User: The target is peptidoglycan-binding LysM from Cellvibrionaceae.

Target sequence: MLEFSIKPRLCVLSAGEEVCRDTLEVRWSADRARSLCLYRADDDQPLRCWEQATKGSFNFELSARATTRFQLREQGAGEPLGQQDFRVVHEERKYRHPRRNPWSFF

Starting nanobody, numbered sequentially: QVQLQESGGGLVQPGGSLRLSCAASGRIDRTYSMSWFRQAPGKEREFVATATRNNVIKFYADSVQGRFTVSRDNAKNTVYLQMNSLKPEDTAVYYCAIVKVPGSLDSVEYWGQGTQVTVSS

The two are predicted to dock like this:
Amino acid sequence: MLEFSIKPRLCVLSAGEEVCRDTLEVRWSADRARSLCLYRADDDQPLRCWEQATKGSFNFELSARATTRFQLREQGAGEPLGQQDFRVVHEERKYRHPRRNPWSFF
Amino acid sequence: QVQLQESGGGLVQPGGSLRLSCAASGRIDRTYSMSWFRQAPGKEREFVATATRNNVIKFYADSVQGRFTVSRDNAKNTVYLQMNSLKPEDTAVYYCAIVKVPGSLDSVEYWGQGTQVTVSS
Repeated sequence: MLEFSIKPRLCVLSAGEEVCRDTLEVRWSADRARSLCLYRADDDQPLRCWEQATKGSFNFELSARATTRFQLREQGAGEPLGQQDFRVVHEERKYRHPRRNPWSFF
Repeated sequence: QVQLQESGGGLVQPGGSLRLSCAASGRIDRTYSMSWFRQAPGKEREFVATATRNNVIKFYADSVQGRFTVSRDNAKNTVYLQMNSLKPEDTAVYYCAIVKVPGSLDSVEYWGQGTQVTVSS
């Protein structure tokens, strides 16, 4: 059994903001020792690895324009052991429309 | 082949500030990070700060958290280290590096030549 969490998991962008900036805390624990790495789902390179550990934590600053998916992967495994999203949500604007829809650049 | 050139080191009093720059020449894999390491006389090289290519992720060694800020300018292929509230224990040669795993000495692909920072009371 593996537990995997990130805090925070949600950022609401106010009018005029395009980037969420936050400090994320990643935590995981397992019922037995594992060798695994934390990844962004769209990145082939790990952010942080643990060797033969039953738990881990990792803090980092994130600048995100859109929802970012994080995965824990064990070496040699085809499927991630856990997955968590840092969600980015845009607040609706009332008084002015952007020239372009901000989400159109994704 | 990538070459890294650091600049901005010097002598400063405790409590002072310096800004280091590191310009990369050549093509860098977009998934690689740029990191700062430092080595004081008689000590092992240690991690200081890192930024991924697009500044999406940054993190710092505990000893510099809150005092140092790392940033990248992707258009200039340059990483910066803003060092505030400098202390004598920050005295070291500071190295820029291109790394596969952020902050990992074992994953360094390219090293810069280093720049000296001296914090003297």

All structures and binding changes here are computed predictions, not experimental observations.

I'm deciding whether to order the F59→I mutant. Is it predicted to bind better or worse than the starting design?

Advisor: Better; predicted binding improves. In the binder's CDR2, F59 lies against target F58 and F60, whereas isoleucine keeps only the contact with F58. The smaller side chain may fit more comfortably, but the contacts alone don't explain the gain. This mutant becomes the baseline, the design that further mutations build on.

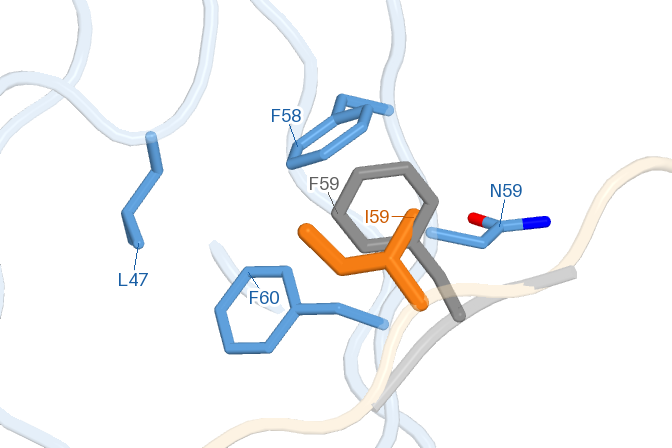
F59→I near target L47, F58, N59 and F60, with the old side chain gray, the new one orange and target residues blue. Each close-up shows one of several predicted models, with close polar atoms joined by dashes; some don't hold up in repeat predictions, and the text doesn't count them.

User: Tell me what I57→L does to predicted affinity.

Advisor: It lowers it sharply. Binder I57, in CDR2, nestles against the hydrophobic target residues L47, F60 and L62. With leucine, no reliable bound arrangement emerges. The two side chains are the same size, so shape probably matters here. I57 stays.

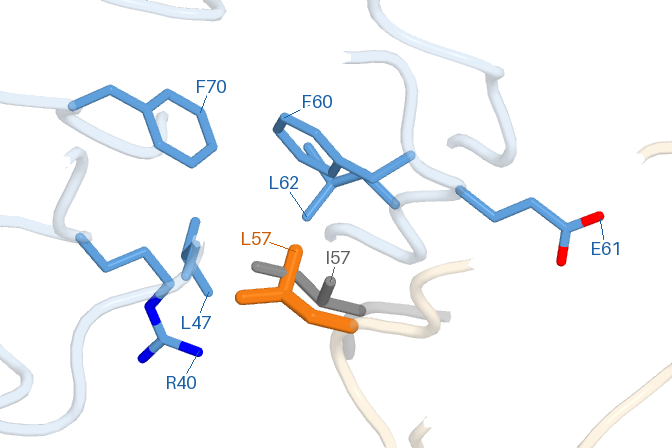
I57→L among target R40, L47, F60, L62 and F70.

User: Identify the impact of I57→A on binding strength.

Advisor: Predicted binding strength decreases. Alanine still touches target F60 but loses L47 and L62, probably leaving the patch underfilled. New contacts from binder Y32 to target Q45 and binder V101 to target C49 don't make up for it.

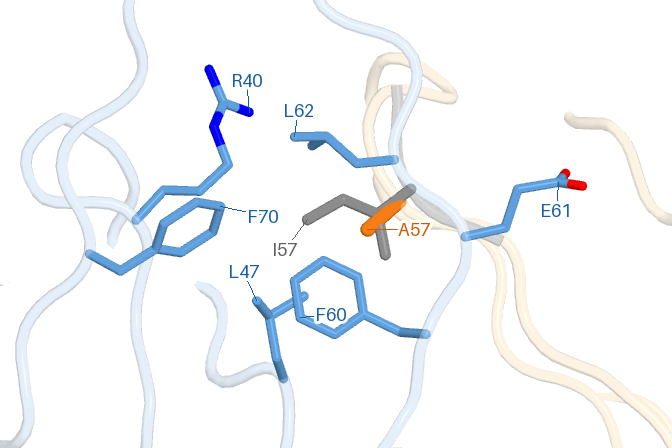
I57→A near target L47, F60 and L62.

User: Would N55→R with P102→R bind better or worse than the baseline?

Advisor: Much worse; predicted binding drops. In the baseline, CDR2's N55 grazes target S63 and CDR3's P102 rests on target L47. The mutant cannot be placed with confidence. A long, charged arginine seems ill suited to a leucine neighbor, but either mutation could be responsible.

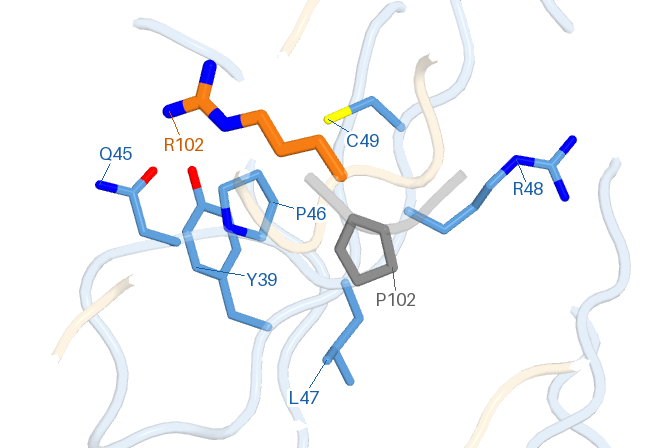
P102→R, laid onto the earlier design's pose, near target Q45, P46, L47 and R48.

User: What do K58→F and K100→H together do to affinity?

Advisor: They lower it, the model predicts. Binder position 58 keeps its backbone hydrogen bond with the backbone of target E61. In CDR3, K100's packing against target Q45 gives way to a backbone hydrogen bond from H100. Removing a positive charge near E61 could hurt, though the mutations aren't separated. Both lysines stay.

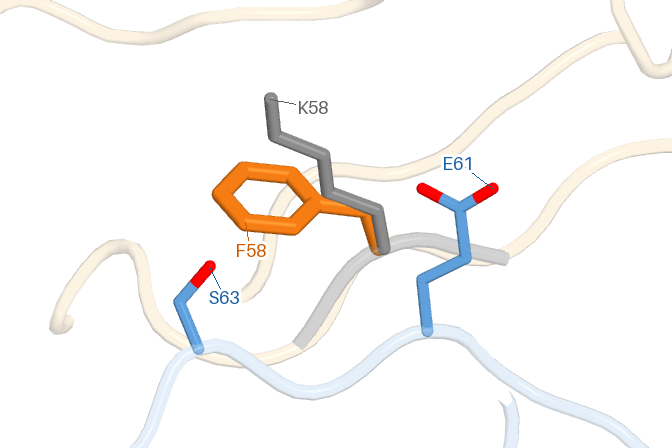
K58→F beside target E61 and S63.

User: How do I57→M and K100→V affect binding strength?

Advisor: Predicted binding strength decreases steeply. The baseline sets I57 against target L47, F60 and L62, and K100 against target Q45, but the mutant has no dependable pose. Flexible methionine may be a poor substitute for isoleucine's compact branch, and valine may contribute too.

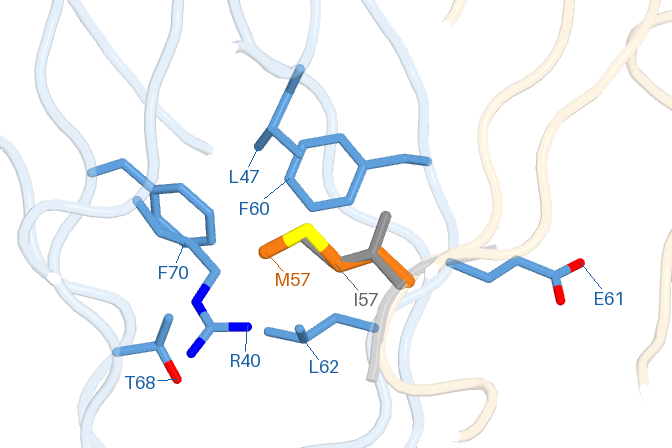
I57→M among target R40, L47, F60, L62 and F70.

User: I'm considering I57→T. Does it bind better or worse than the baseline?

Advisor: Far worse; predicted binding drops. Threonine keeps target L47 and F60 but loses L62, while binder S33 gains a hydrogen bond to target Q45 and binder V101 meets target C49. Threonine branches like isoleucine, but it is shorter and brings a hydroxyl to a greasy surface, which may explain why it fares worse even than alanine.

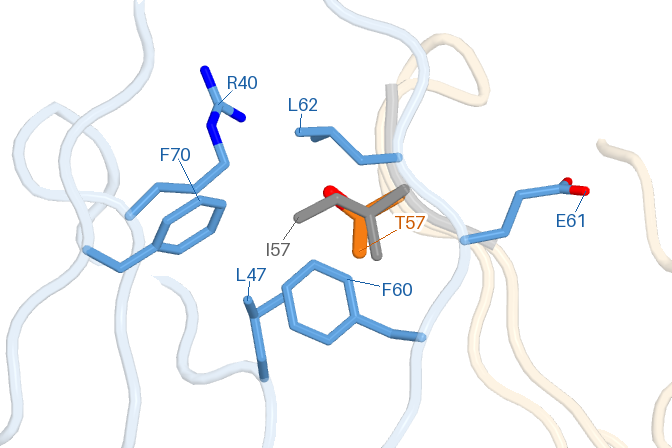
I57→T near target L47, F60 and L62.

User: Tell me what P102→F does to affinity.

Advisor: It greatly lowers predicted affinity. Proline sits against target L47, whereas phenylalanine yields no trustworthy complex. Being hydrophobic seems insufficient: the larger ring may not fit, or CDR3 may need proline's backbone constraint.

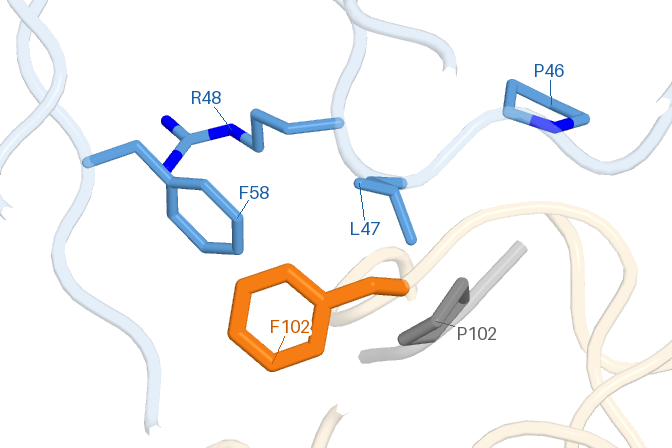
P102→F near target P46, L47, R48 and F58.

User: Identify the impact of P102→T.

Advisor: Predicted binding strength decreases sharply. Threonine only brushes target P46 and L47, in place of proline's firm contact with L47. Binder S33 and the backbone at V99 and K100 gain hydrogen bonds to target Q45, without rescuing it. Since a small replacement also suffers, bulk alone is unlikely to be the problem.

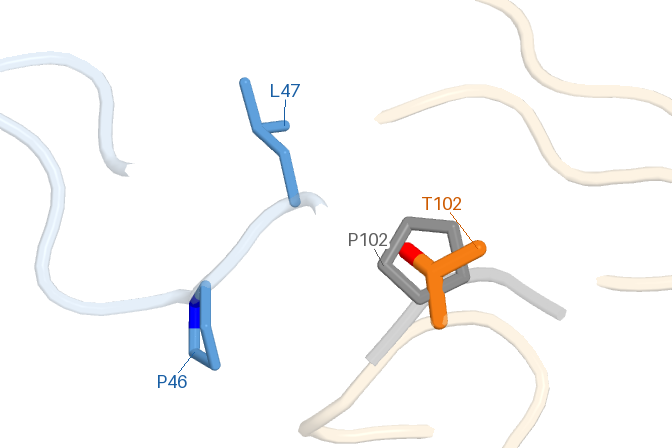
P102→T beside target P46 and L47.

User: Is T31→L better or worse than the baseline?

Advisor: Neither; predicted binding is about the same. T31, in CDR1, only skims target Q45, and leucine makes no lasting contact, so little seems to be at stake. The baseline keeps T31.

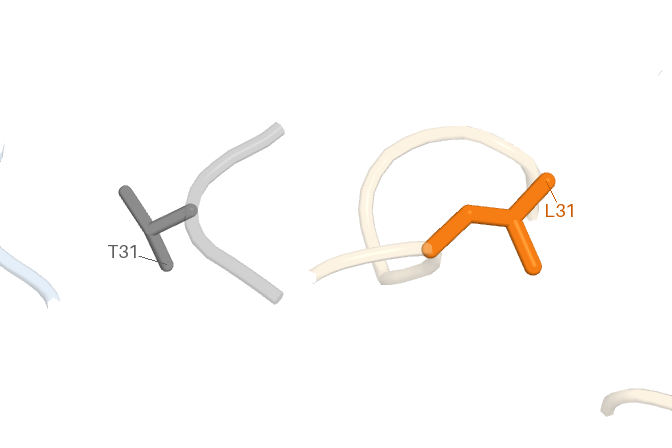
T31→L, with the old binder laid onto the new pose and no target residue close enough to draw.

User: What do S33→T and N54→S do to affinity?

Advisor: They raise predicted affinity. Neither original residue holds a consistent contact. Now T33 in CDR1 leans on target Q45, perhaps through its added methyl group, and S54 in CDR2 lightly touches target R40. Binder R30 also forms a salt bridge with target D44, and binder V101 contacts target R48 and C49. The credit can't be divided, and both mutations join F59→I in the baseline.

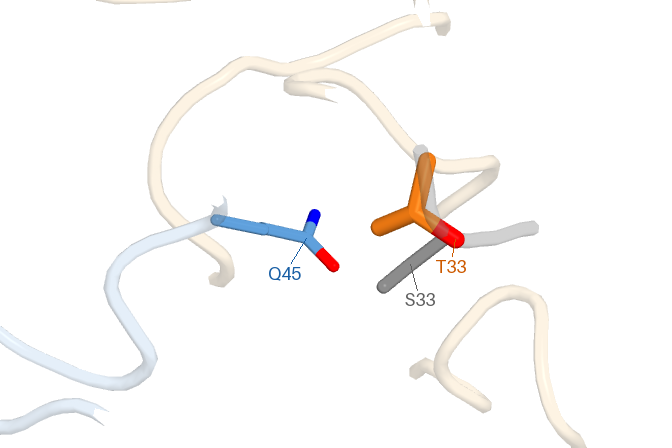
S33→T beside target Q45.

User: Identify the impact of Y32→W with T33→A.

Advisor: Predicted binding strength is essentially unaffected. Binder position 32 goes from a glancing contact with target Q45 to a backbone hydrogen bond, while alanine at 33 loses most of threonine's contact with Q45. Binder I57 also reaches target R40. Gains and losses may cancel, and the baseline stands.

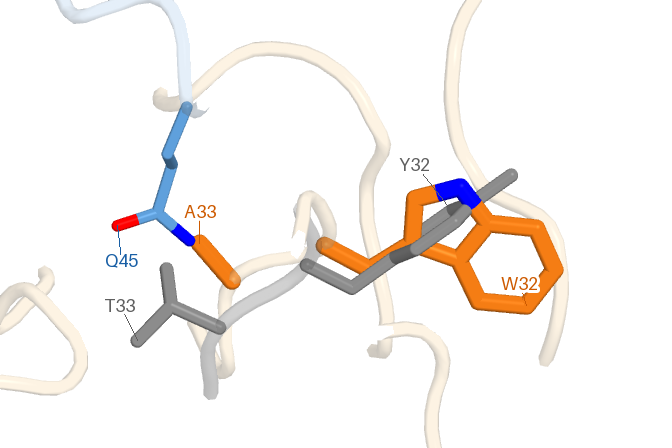
Y32→W and T33→A beside target Q45.

User: I'm weighing T31→K with Y32→D. Better or worse than the baseline?

Advisor: Worse; predicted binding drops. K31 turns a faint contact with target D44 into a salt bridge, but binder R30 loses its own bridge to D44. D32, like tyrosine, hardly touches target Q45. Binder T33 loses target Q45 and V101 loses target R48, although I57 gains target R40 and the CDR3 backbone bonds to Q45. The new salt bridge thus looks like a mere exchange, and aspartate may be unwelcome near an acidic target loop.

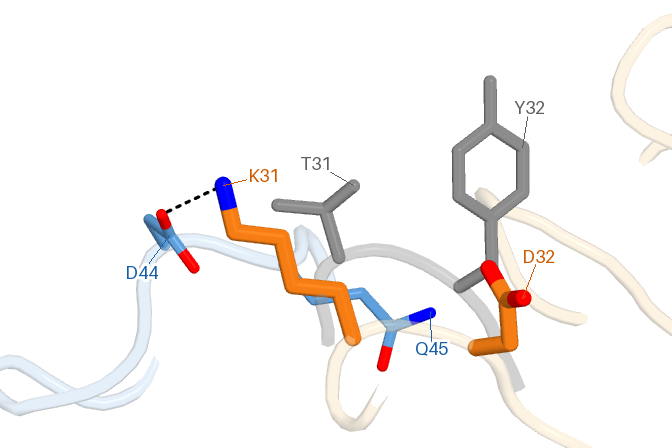
T31→K and Y32→D near target D44 and Q45.

User: Tell me what T33→K with I57→Y does to affinity.

Advisor: It lowers predicted affinity severely. In the baseline, T33 meets target Q45 and I57 sits among target L47, F60, L62 and F70. The mutant has no convincing bound pose. Tyrosine may be too bulky for that site, but lysine's part can't be separated out.

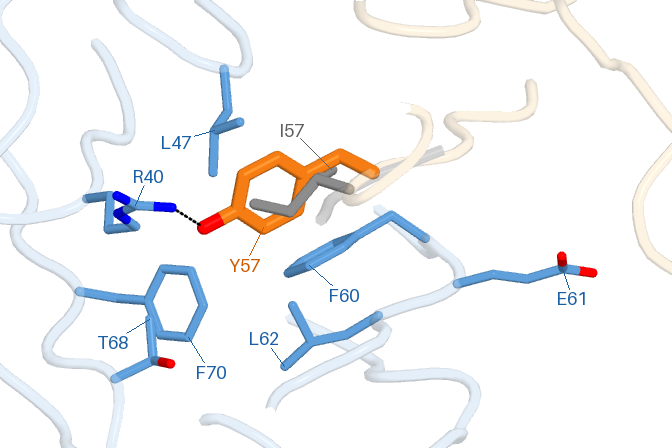
I57→Y among target R40, L47, F60, L62 and F70.

User: How do T33→S and D106→S affect binding strength?

Advisor: Predicted binding strength decreases. Serine at 33 hydrogen-bonds to target Q45 instead of packing against it, and the salt bridge from binder R30 to target D44 disappears. CDR3 position 106 makes no stable contact either way, though it could matter indirectly. Neither mutation is kept.

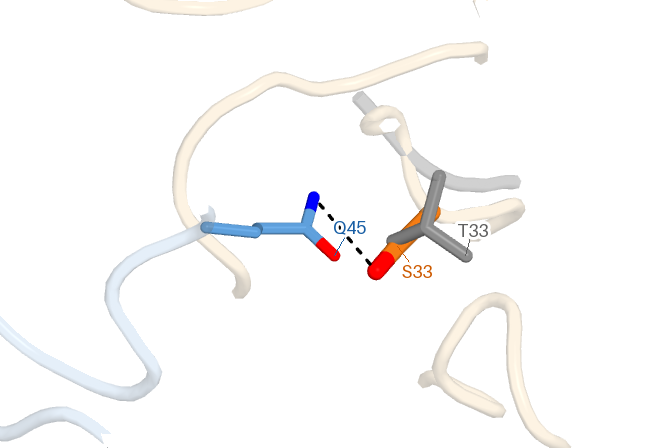
T33→S beside target Q45.

User: Should I expect P102→Q to bind better or worse than the baseline?

Advisor: Much worse; predicted binding drops. Glutamine still lies against target L47, but binder R30 loses its bridge to target D44. Because touching L47 isn't enough, proline's rigid ring probably also helps shape CDR3.

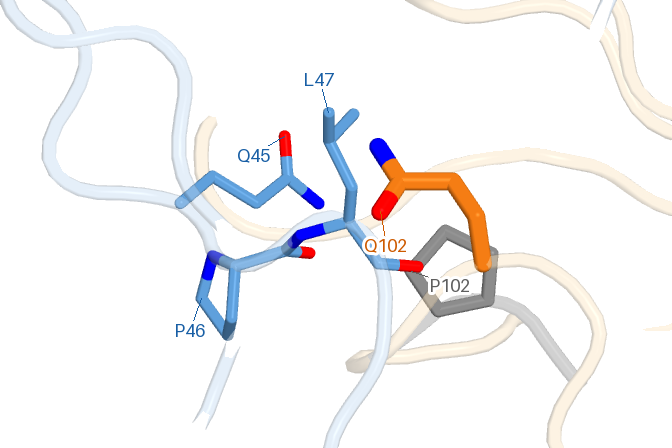
P102→Q near target Q45, P46 and L47.

User: What do Y32→F and G103→Q do to affinity?

Advisor: They raise predicted affinity. F32 gives up tyrosine's slight contact with target Q45, while Q103 in CDR3 grazes target R48 and F58, where glycine made no regular contact. The larger changes lie elsewhere. Binder R53 replaces R30 as target D44's salt-bridge partner, and binder T33 switches from packing to hydrogen bonding with Q45. Binder I57 gains target R40, while V101 loses target R48. The benefit may come from this resettling, and neither mutation can be credited alone. Both enter the baseline.

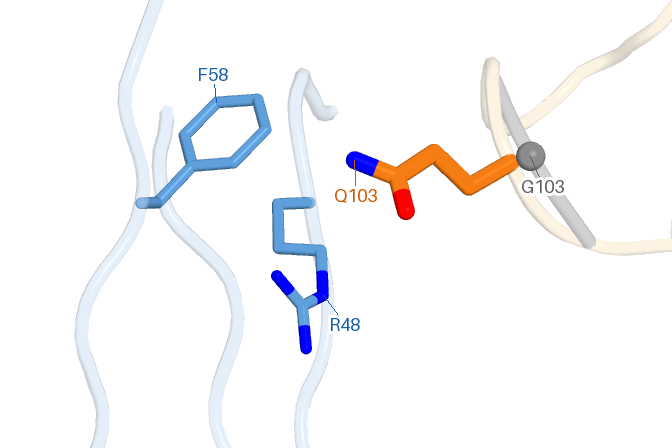
G103→Q near target R48 and F58.

User: Identify the impact of T52→I with I57→D.

Advisor: Predicted binding strength decreases greatly. In CDR2, I52 presses on target L47, which threonine only brushed. D57 forms a salt bridge with target R40 and keeps L47 and F60, but loses L62. Some packing is gained elsewhere, yet the binder loses T33's hydrogen bond to target Q45, S54's to target R40, and R53's bridge to target D44. Placing a charge in a hydrophobic patch probably costs more than the new bridge repays, though I52 may share the blame.

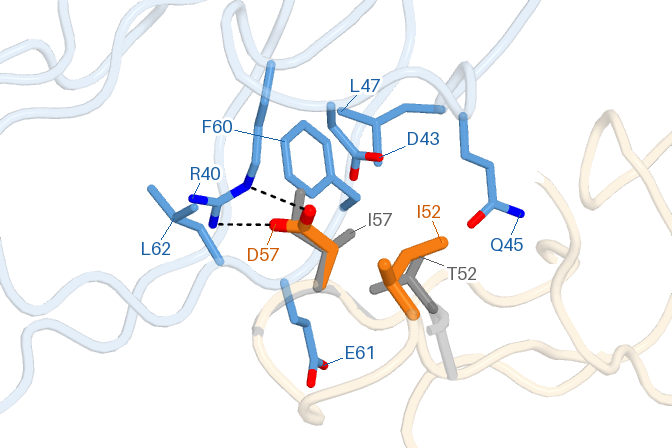
I57→D and T52→I near target R40, L47, F60 and L62.

User: I'm deciding whether to order I57→F with V101→P. Better or worse than the baseline?

Advisor: Far worse; predicted binding drops. The baseline has I57 against target R40, L47, F60 and L62, and V101 against target C49, while the mutant's placement is uncertain. Phenylalanine may crowd the site, or a second proline beside P102 may distort CDR3. Neither is kept.

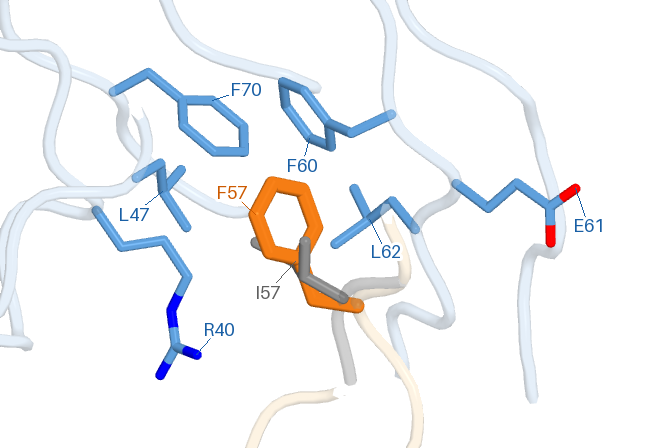
I57→F, laid onto the earlier design's pose, among target R40, L47, F60, L62 and F70.

User: Which design is best overall, and what does this target want from a binder?

Advisor: The best carries Y32→F, S33→T, N54→S, F59→I and G103→Q. It is predicted to bind far better than the start, with a confidently modelled interface.

Final sequence: QVQLQESGGGLVQPGGSLRLSCAASGRIDRTFTMSWFRQAPGKEREFVATATRSNVIKIYADSVQGRFTVSRDNAKNTVYLQMNSLKPEDTAVYYCAIVKVPQSLDSVEYWGQGTQVTVSS

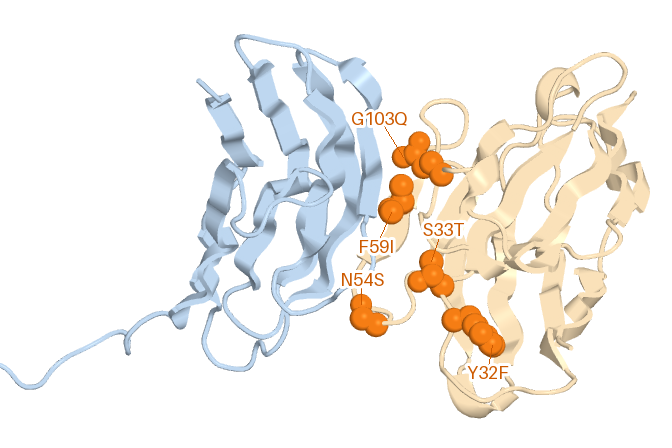
The final complex, with the target pale blue, the binder pale orange and side chains that differ from the start as orange spheres.

Above all, the predictions favor isoleucine at binder position 57, against target L47, F60, L62 and R40, and proline at 102, against target L47. Every mutant that replaces either fares worse. Around I57, the backbones of binder V56 and K58 pair with those of target S63 and E61, and binder Y60 and Q65 also contact E61. Hydrophobic side chains flank this core: binder V101 meets target C49, and at binder position 59 isoleucine is preferred to phenylalanine against target F58.

At the polar edge, the favored design has a positive side chain, R53, bridging to target D43 and D44. Small hydroxyl-bearing residues, T33 and S54, hydrogen-bond to target Q45 and R40 respectively, and the backbone at binder V99 and K100 also bonds to Q45. F32 and Q103 are favored as a pair despite little direct contact, while binder position 31 tolerates leucine.

The predictions argue against changing the size, branching or polarity at binder position 57, against giving up proline at 102, and against adding a salt bridge or hydrogen bond at the expense of the hydrophobic fit around target L47.